# Fitting an antibody to a pyocin knob domain

A protein surface made of strands and loops poses a mixed chemical problem: backbone groups need hydrogen-bond partners, aromatic rings need cover, and charges need water or a countercharge. Here the surface belongs to a pyocin knob domain-containing protein from Collinsella stercoris, and the binder is an antibody Fv.

Target sequence: MKANEQKISLNDLTKTGLYTAFSPDNAPSEVKGSWVTVINIVLAGNVNFRSQILWSNNAAYGAYLRNCSSGSWSEWMRL

Starting design: VH: EVQLVESGGGLVQPGGSLRLSCAASGFTVSGSFMHWVRQAPGKGLEWVAYIDLSDDDTSYADSVKGRFTISADTSKNTAYLQMNSLRAEDTAVYYCARFPGLLPILFGNEPTENRHYWGQGTLVTVSS VL: DIQMTQSPSSLSASVGDRVTITCRASQSISFFVAWYQQKPGKAPKLLIYSASTRASGVPSRFSGSRSGTDFTLTISSLQPEDFATYYCQQYGYPPWTFGQGTKVEIK

The two are predicted to dock like this:
Amino acid sequence: MKANEQKISLNDLTKTGLYTAFSPDNAPSEVKGSWVTVINIVLAGNVNFRSQILWSNNAAYGAYLRNCSSGSWSEWMRL
Amino acid sequence: EVQLVESGGGLVQPGGSLRLSCAASGFTVSGSFMHWVRQAPGKGLEWVAYIDLSDDDTSYADSVKGRFTISADTSKNTAYLQMNSLRAEDTAVYYCARFPGLLPILFGNEPTENRHYWGQGTLVTVSS
Amino acid sequence: DIQMTQSPSSLSASVGDRVTITCRASQSISFFVAWYQQKPGKAPKLLIYSASTRASGVPSRFSGSRSGTDFTLTISSLQPEDFATYYCQQYGYPPWTFGQGTKVEIK
């Protein structure tokens, strides 16, 4: 059984949707140990082109944006 | 099928030590969250600790900080709770548990992970 | 740390009654509340998560709700198998904490 039912990397979200995750991998480091809400957008069904908007349930951190282009993720940009 | 099986409980004197094990099957503990929750006889539930196995980050209840250590051996698919400097108030049934860390609340999709799993518990008695 | 103050500590009710159990969080925890049922000698069983979402296989007579920091578990028509102790839990902010429990006894 693969270890994919409890902990998630945000790099592994391959369907457009709204997600809430606890301390996911590949999130901004300052939101570690919190629940985050993530909007994951897959452009035209192609997982090599995705955008993610993220915010923590701790309002002090605000929101973040990153993009995947040709399979490579940008750094998180604080919005 | 996910199963969690605790072992290592028993009778121990105050100031003593025990190590509890939680053998997991049906999922790989590597890259997971694993928790310990305890229940003193006739009392309510108390969360004890968790470990994030992606980076070994840990969190502990104040009642056990400095005395208990949560860890895992991914090659054995097993989590552990090392309990030192045991006190009478540590007497409890100890459960290992897996709680969901991802809750999809998307545009009409069903949740992909919405289950909590508990072992059946192992009793630790701390008595002179 | 976030305290979950659960009430009542016990209650007696008849089959068919509407039962309400409440938990109050000591600070805002959003919707990160679970409710568990526990029968003697057994591990807790999840009933409700995310404050109001019923877990798979849980009968529709169980429901959860939130108003601010107050959370409610309702059993709309109590059945004989609902004799148990019920716990709330917050899991929004470590350390995660439980209410002290409510024992439901059927008359």

All structures and binding effects are computed predictions, presumably sensible estimates but never measured. Numbering runs sequentially along each chain, not by an antibody scheme. Binder residues are marked VH or VL, and unmarked residues belong to the target.

## Round 1

VH D57N, VH L103I and VL G92L together score level with the starting design and are dropped. The start has no reliable placement on the target, so old contacts are unknown. In the variant, VH Ile103 in CDR-H3 pairs backbones with target Thr20 and lies against Trp35. VL Leu92 meets Trp35, Asn57 and Asn58, while VH Asn57 grazes Lys32.

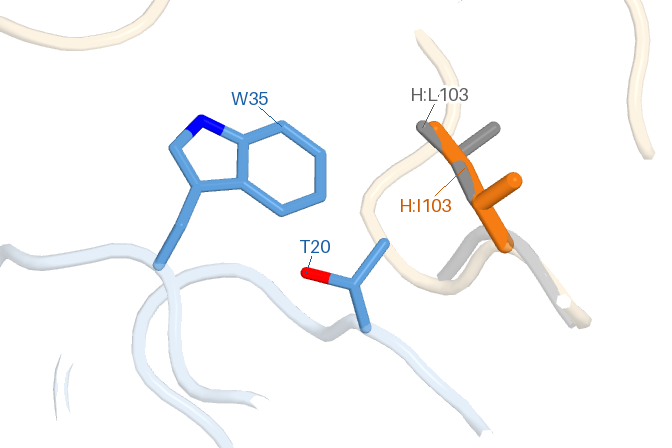
VH L103I is shown with the old side chain gray, the new one orange, and target Thr20 and Trp35 blue. Throughout, dashed lines are the polar contacts of just the one model drawn; the text follows the consensus of the predictions, so the two can differ.

## Round 2

VH R98L and F107A in CDR-H3, with VL P94S in CDR-L3, leave predicted binding about the same. Removing a charge, an aromatic ring and a proline still yields no dependable binding geometry, so the starting design stays.

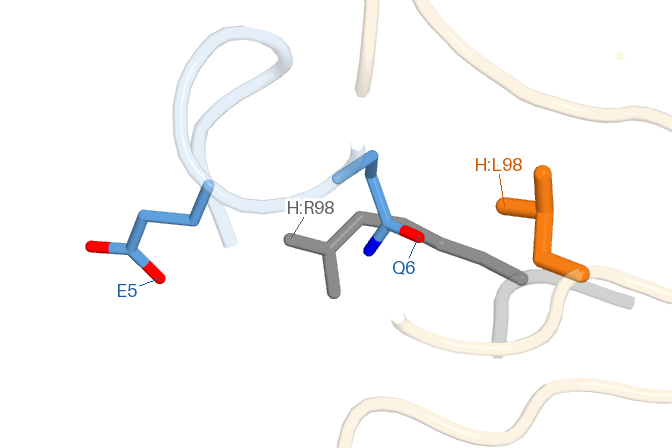
VH R98L is shown with target Glu5 and Gln6.

## Round 3

VH G31S and D57F are favored by the calculation, giving the best design so far. The binder now has a defined placement: VH Ser31 in CDR-H1 brushes target Lys7, and VH Phe57 in CDR-H2 rests against Lys32. The ring may suit lysine's hydrocarbon stem and serine may steady its loop, but neither swap is tested alone.

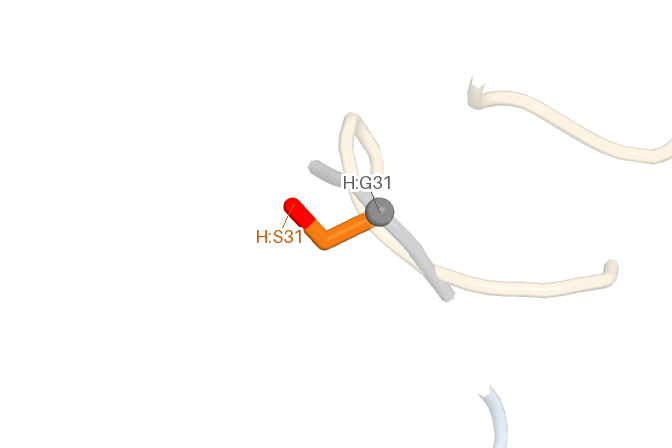
VH G31S is shown, with no target residue near enough to draw.

## Round 4

VH P104E makes no clear difference to predicted binding and is set aside. The CDR-H3 proline skims target Leu18 and Tyr19; glutamate sits more firmly against Tyr19, without evident benefit.

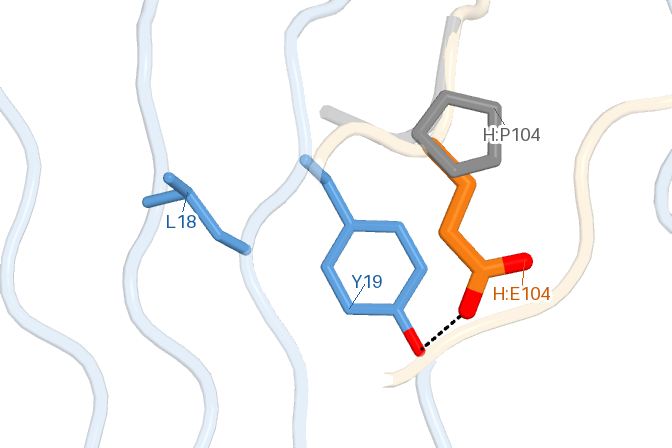
VH P104E is shown with target Leu18 and Tyr19.

## Round 5

With VH G101E, L102F and P104E, predicted binding is stronger, and all three are carried forward. Local contacts do not explain this. VH Gly101's backbone bond to target Phe22 and VH Leu102's packing against Ile8 and Ala21 give way to glancing contacts, and VH Arg98 leaves Gln6.

The gain may lie at Lys7, which acquires a backbone pairing with VH Ser31 and a hydrogen bond with VH Ser54.

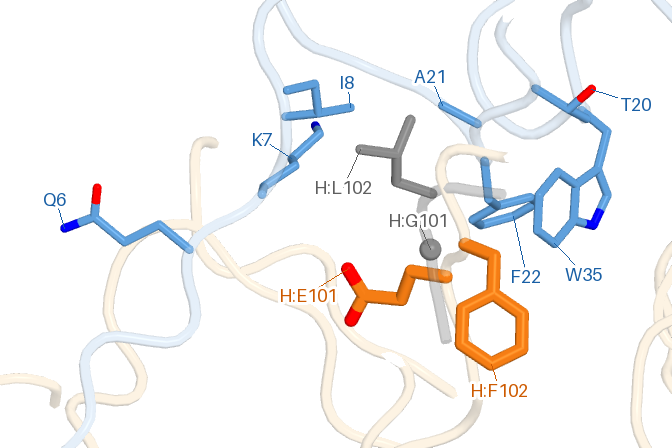
VH G101E and L102F are shown with target residues including Lys7, Ile8, Ala21, Phe22 and Trp35.

## Round 6

VH S54K, VH T112I and VL F32R score alongside the best design so far and are not kept. VH Lys54 trades the hydrogen bond to target Lys7 for a salt bridge with Asp25, and VH Ile112 reaches Asn4. VL Arg32 keeps Trp35 but loses Thr20, as does VH Leu103. With VH Asp52 also nearing the like-charged Asp25, gains and losses may cancel.

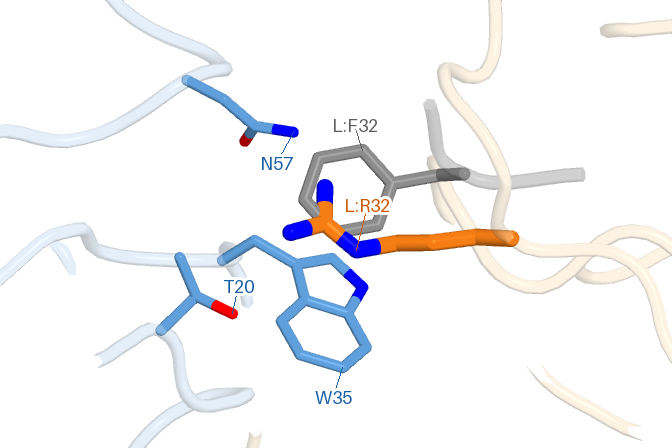
VL F32R is shown with target Thr20, Trp35 and Asn57.

## Round 7

VH S32H is disfavored by the calculation. The CDR-H1 serine only grazes target Lys7, whereas histidine lies against Glu5 and Gln6 and hydrogen-bonds to the Glu5 backbone. Added contacts do not explain a loss; perhaps the larger ring is awkward to accommodate.

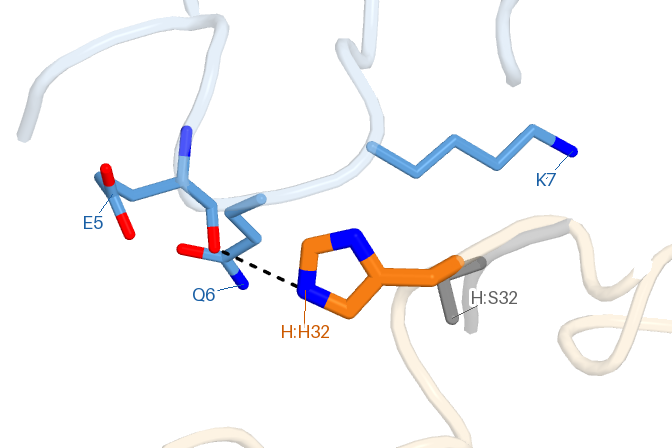
VH S32H is shown with target Glu5, Gln6 and Lys7.

## Round 8

VH F107K leaves predicted binding essentially unchanged and is dropped. The CDR-H3 phenylalanine covers target Gly17, while lysine only skims Thr16 and Gly17. The ring therefore seems dispensable.

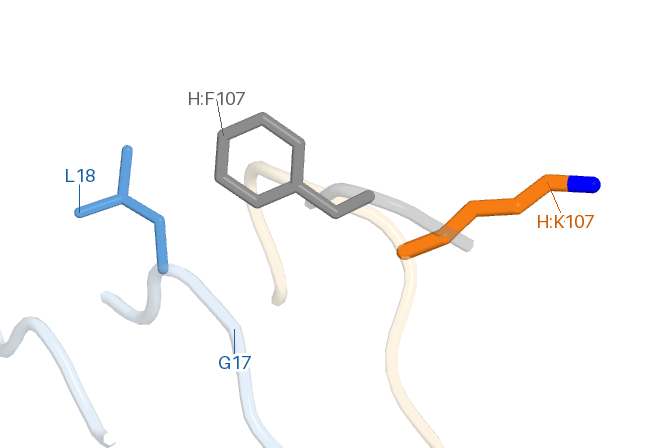
VH F107K is shown with target Gly17 and Leu18.

## Round 9

VH S30M, F107Y and R115T score about even with the best design so far, which stays. Neither residue at VH position 30 holds a steady contact, and VH Tyr107 loosens the contact with target Gly17. VH Thr115 exchanges a faint touch on Glu5 for packing against Ala3. Elsewhere, VH Glu101 gains packing with Phe22 while VH Asp52 loses it with Lys7, plausibly an even trade.

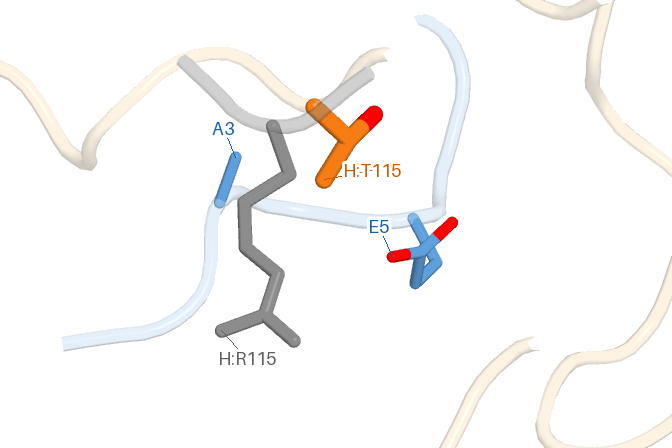
VH R115T is shown with target Ala3 and Glu5.

## Round 10

VH F102L, VH F107T and VL Y91L score far below the best design so far. The binder can no longer be placed reliably. Beforehand, VH Phe102 brushes target Thr20, Ala21 and Trp35, VH Phe107 covers Gly17, and VL Tyr91 in CDR-L3 holds Trp35 by packing and a backbone hydrogen bond.

Earlier designs tolerate VH Leu102 and changes at VH position 107, so the lost tyrosine is a reasonable suspect, though this round cannot isolate it.

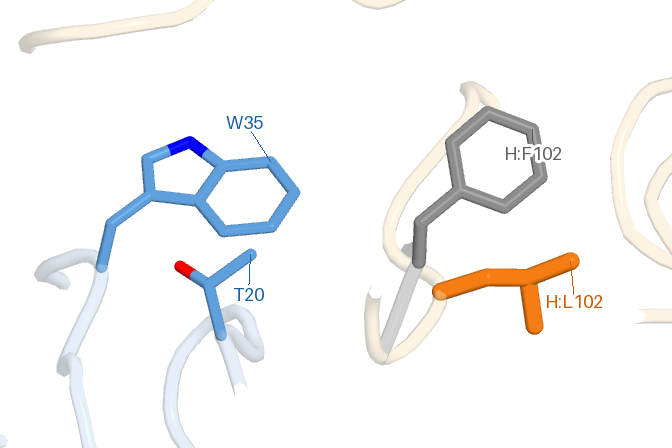
VH F102L is shown with target Thr20 and Trp35.

## Round 11

With VH G26S, VH F33D and VL Y91F, predicted binding is weaker. VH Phe33 in CDR-H1 spans target Lys7, Phe22 and Ser23; aspartate offers only a salt bridge to Lys7, which loses its bond with VH Ser54. VH Ser26 gives up a faint contact with Ala3, while VL Phe91 preserves the Trp35 contacts. A charge pair may be poor compensation for broad aromatic packing, although the other swaps could contribute.

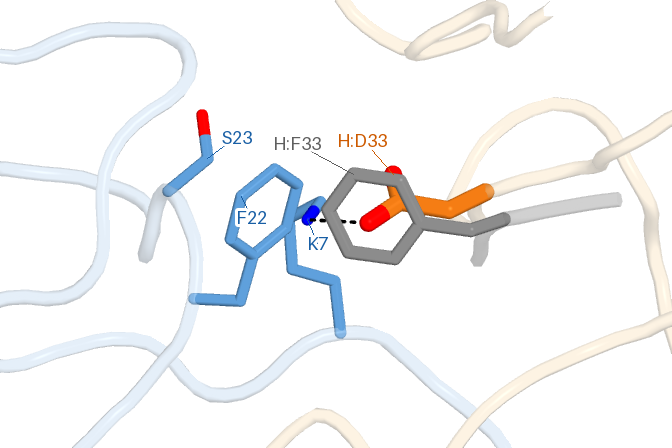
VH F33D is shown with target Lys7, Phe22 and Ser23.

## Round 12

VL Y91I alone is disfavored by the calculation. Isoleucine retains both the backbone bond and the packing with target Trp35, although VH Asp52 loses its packing against Lys7. A branched aliphatic group may support the interface less well than tyrosine's flat, polar-tipped ring.

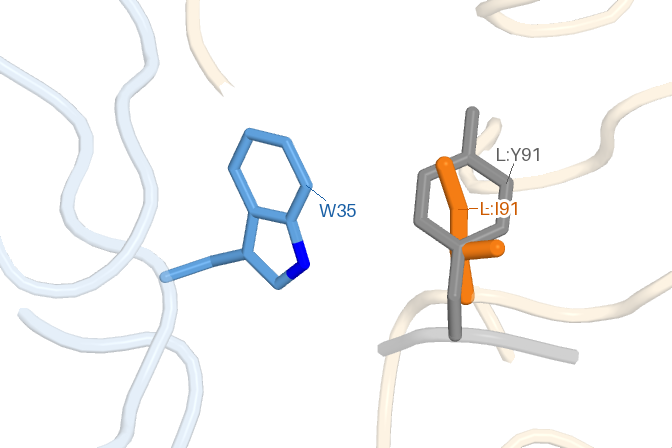
VL Y91I is shown with target Trp35.

## Round 13

VH S31D, S32R and L106F score below the best design so far. VH Arg32 gains a salt bridge to target Asp25 and bonds to the Ile8 and Ser23 backbones, but approaches the positive Lys32. It also lies against Lys7, which loses its backbone pairing with VH position 31, its packing with VH Phe33 and its salt bridge to VH Asp52. VH Phe106 holds Leu18 more loosely than leucine does. Disruption around Lys7 plausibly outweighs the new bonds.

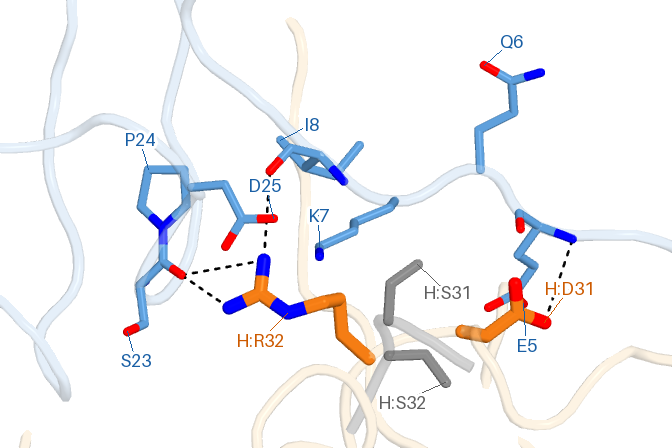
VH S31D and S32R are shown with target residues including Lys7, Ile8, Ser23 and Asp25.

## Round 14

VL Y91V weakens predicted binding. Valine keeps the backbone bond to target Trp35 but loses the packing, and VH Leu103 no longer rests against Thr20. Since isoleucine keeps the Trp35 packing and also falls short, tyrosine's shape or hydroxyl probably matters beyond simple hydrophobic contact.

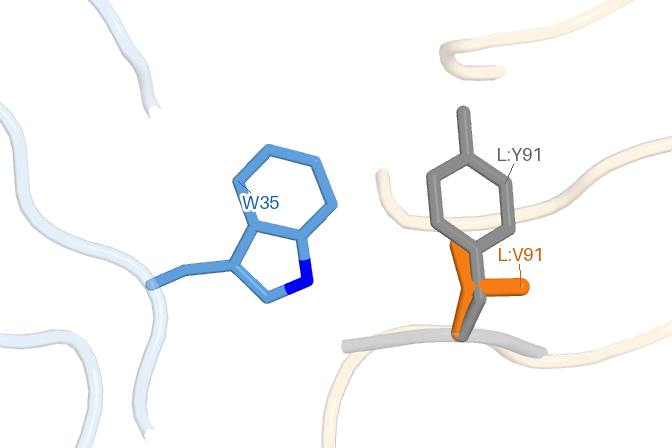
VL Y91V is shown with target Trp35.

## Round 15

The calculation disfavors VH S31T with D55G. VH Thr31 preserves the backbone pairing with target Lys7. In CDR-H2, however, VH Gly55 cannot form aspartate's salt bridge to Lys32, and VH Asp52 loses its own bridge to that lysine. Lost charge pairing is the likelier cause, though the swaps are not separated.

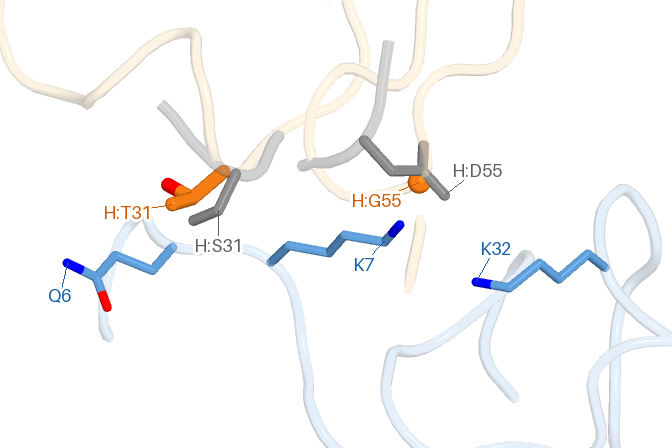
VH S31T and D55G are shown with target Gln6, Lys7 and Lys32.

## Round 16

VH Y50F and L103Q are neutral in the calculation and are not kept. VH Phe50 still meets target Phe22, suggesting the hydroxyl is unnecessary. VH Gln103 loses packing with Thr20 but keeps the backbone bond. New contacts from VH Glu104 to Leu18 and VH Phe57 to Gly33 may compensate.

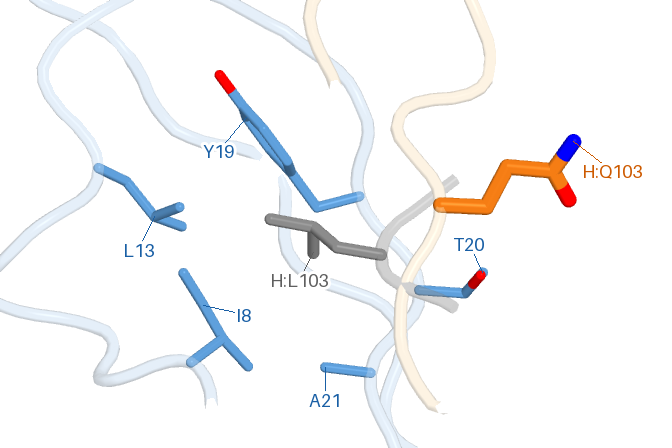
VH L103Q is shown with target residues including Tyr19, Thr20 and Ala21.

## Round 17

VH N109G scores far above the best design so far and is kept. Where the CDR-H3 asparagine merely brushes target Thr16, glycine pairs backbones with it. Glycine's conformational freedom probably lets the loop settle differently along the neighboring strand: VH Leu103 leaves Thr20, while VH Glu101 closes against Phe22 and Trp35. VH Ser30 also gains a backbone bond to Gln6.

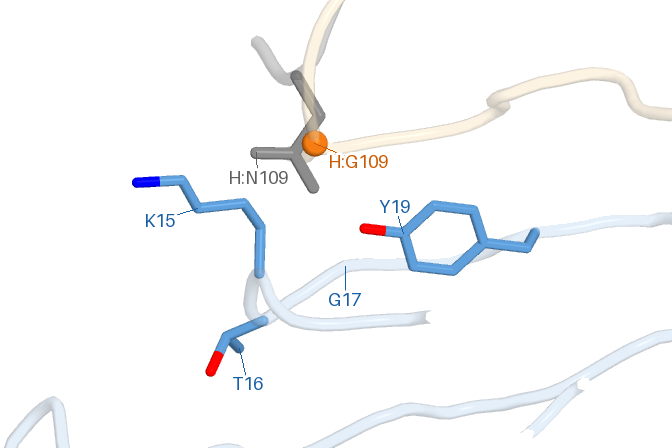
VH N109G is shown with target Lys15, Thr16, Gly17 and Tyr19.

## What the target asks of a binder

Round 17 gives the best design overall, carrying VH G31S, D57F, G101E, L102F, P104E and N109G with VL unchanged. It scores far above the start, and its predicted interface is moderately confident.

Final design: VH: EVQLVESGGGLVQPGGSLRLSCAASGFTVSSSFMHWVRQAPGKGLEWVAYIDLSDDFTSYADSVKGRFTISADTSKNTAYLQMNSLRAEDTAVYYCARFPEFLEILFGGEPTENRHYWGQGTLVTVSS VL: DIQMTQSPSSLSASVGDRVTITCRASQSISFFVAWYQQKPGKAPKLLIYSASTRASGVPSRFSGSRSGTDFTLTISSLQPEDFATYYCQQYGYPPWTFGQGTKVEIK

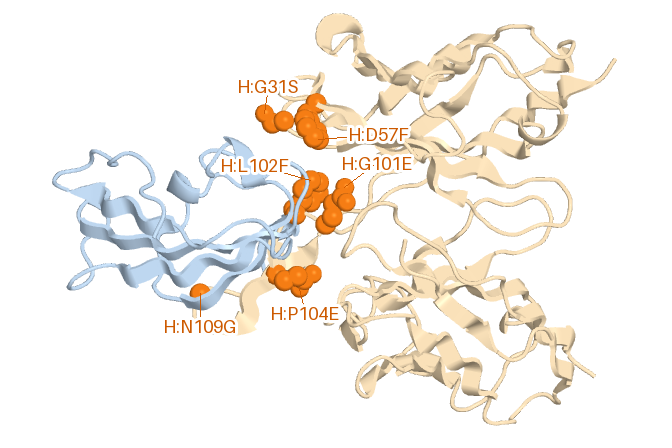
The final complex is shown with the target pale blue, the binder pale orange, and side chains that differ from the start as orange spheres.

The predictions favor a CDR-H3 that binds through its backbone. VH Glu101 pairs with target Phe22, VH Glu104 with Thr20, VH Leu106 and VH Phe107 with Leu18, and VH Gly109 with Thr16. VH Glu113 and VH Arg115 extend the pairing to the target's N-terminal strand. Glycine at VH position 109 is the clearest single gain, while VH positions 103 and 107 appear tolerant, at least before that swap.

They also favor acidic and aromatic partners for the target's lysines: VH Asp52 and VH Phe33 at Lys7, supported by VH Ser31 and VH Ser54, and VH Asp52, VH Asp55 and VH Phe57 at Lys32. The target's rings are met by rings, with VL Tyr91 and VL Phe32 at Trp35, and VH Phe33, VH Tyr50 and VL Trp96 at Phe22.

The predictions argue against aliphatic replacements for VL Tyr91 and bulky residues at VH position 32. Less directly, they discourage removing VH Phe33 or VH Asp55, or adding a salt bridge at the expense of the existing contacts around Lys7.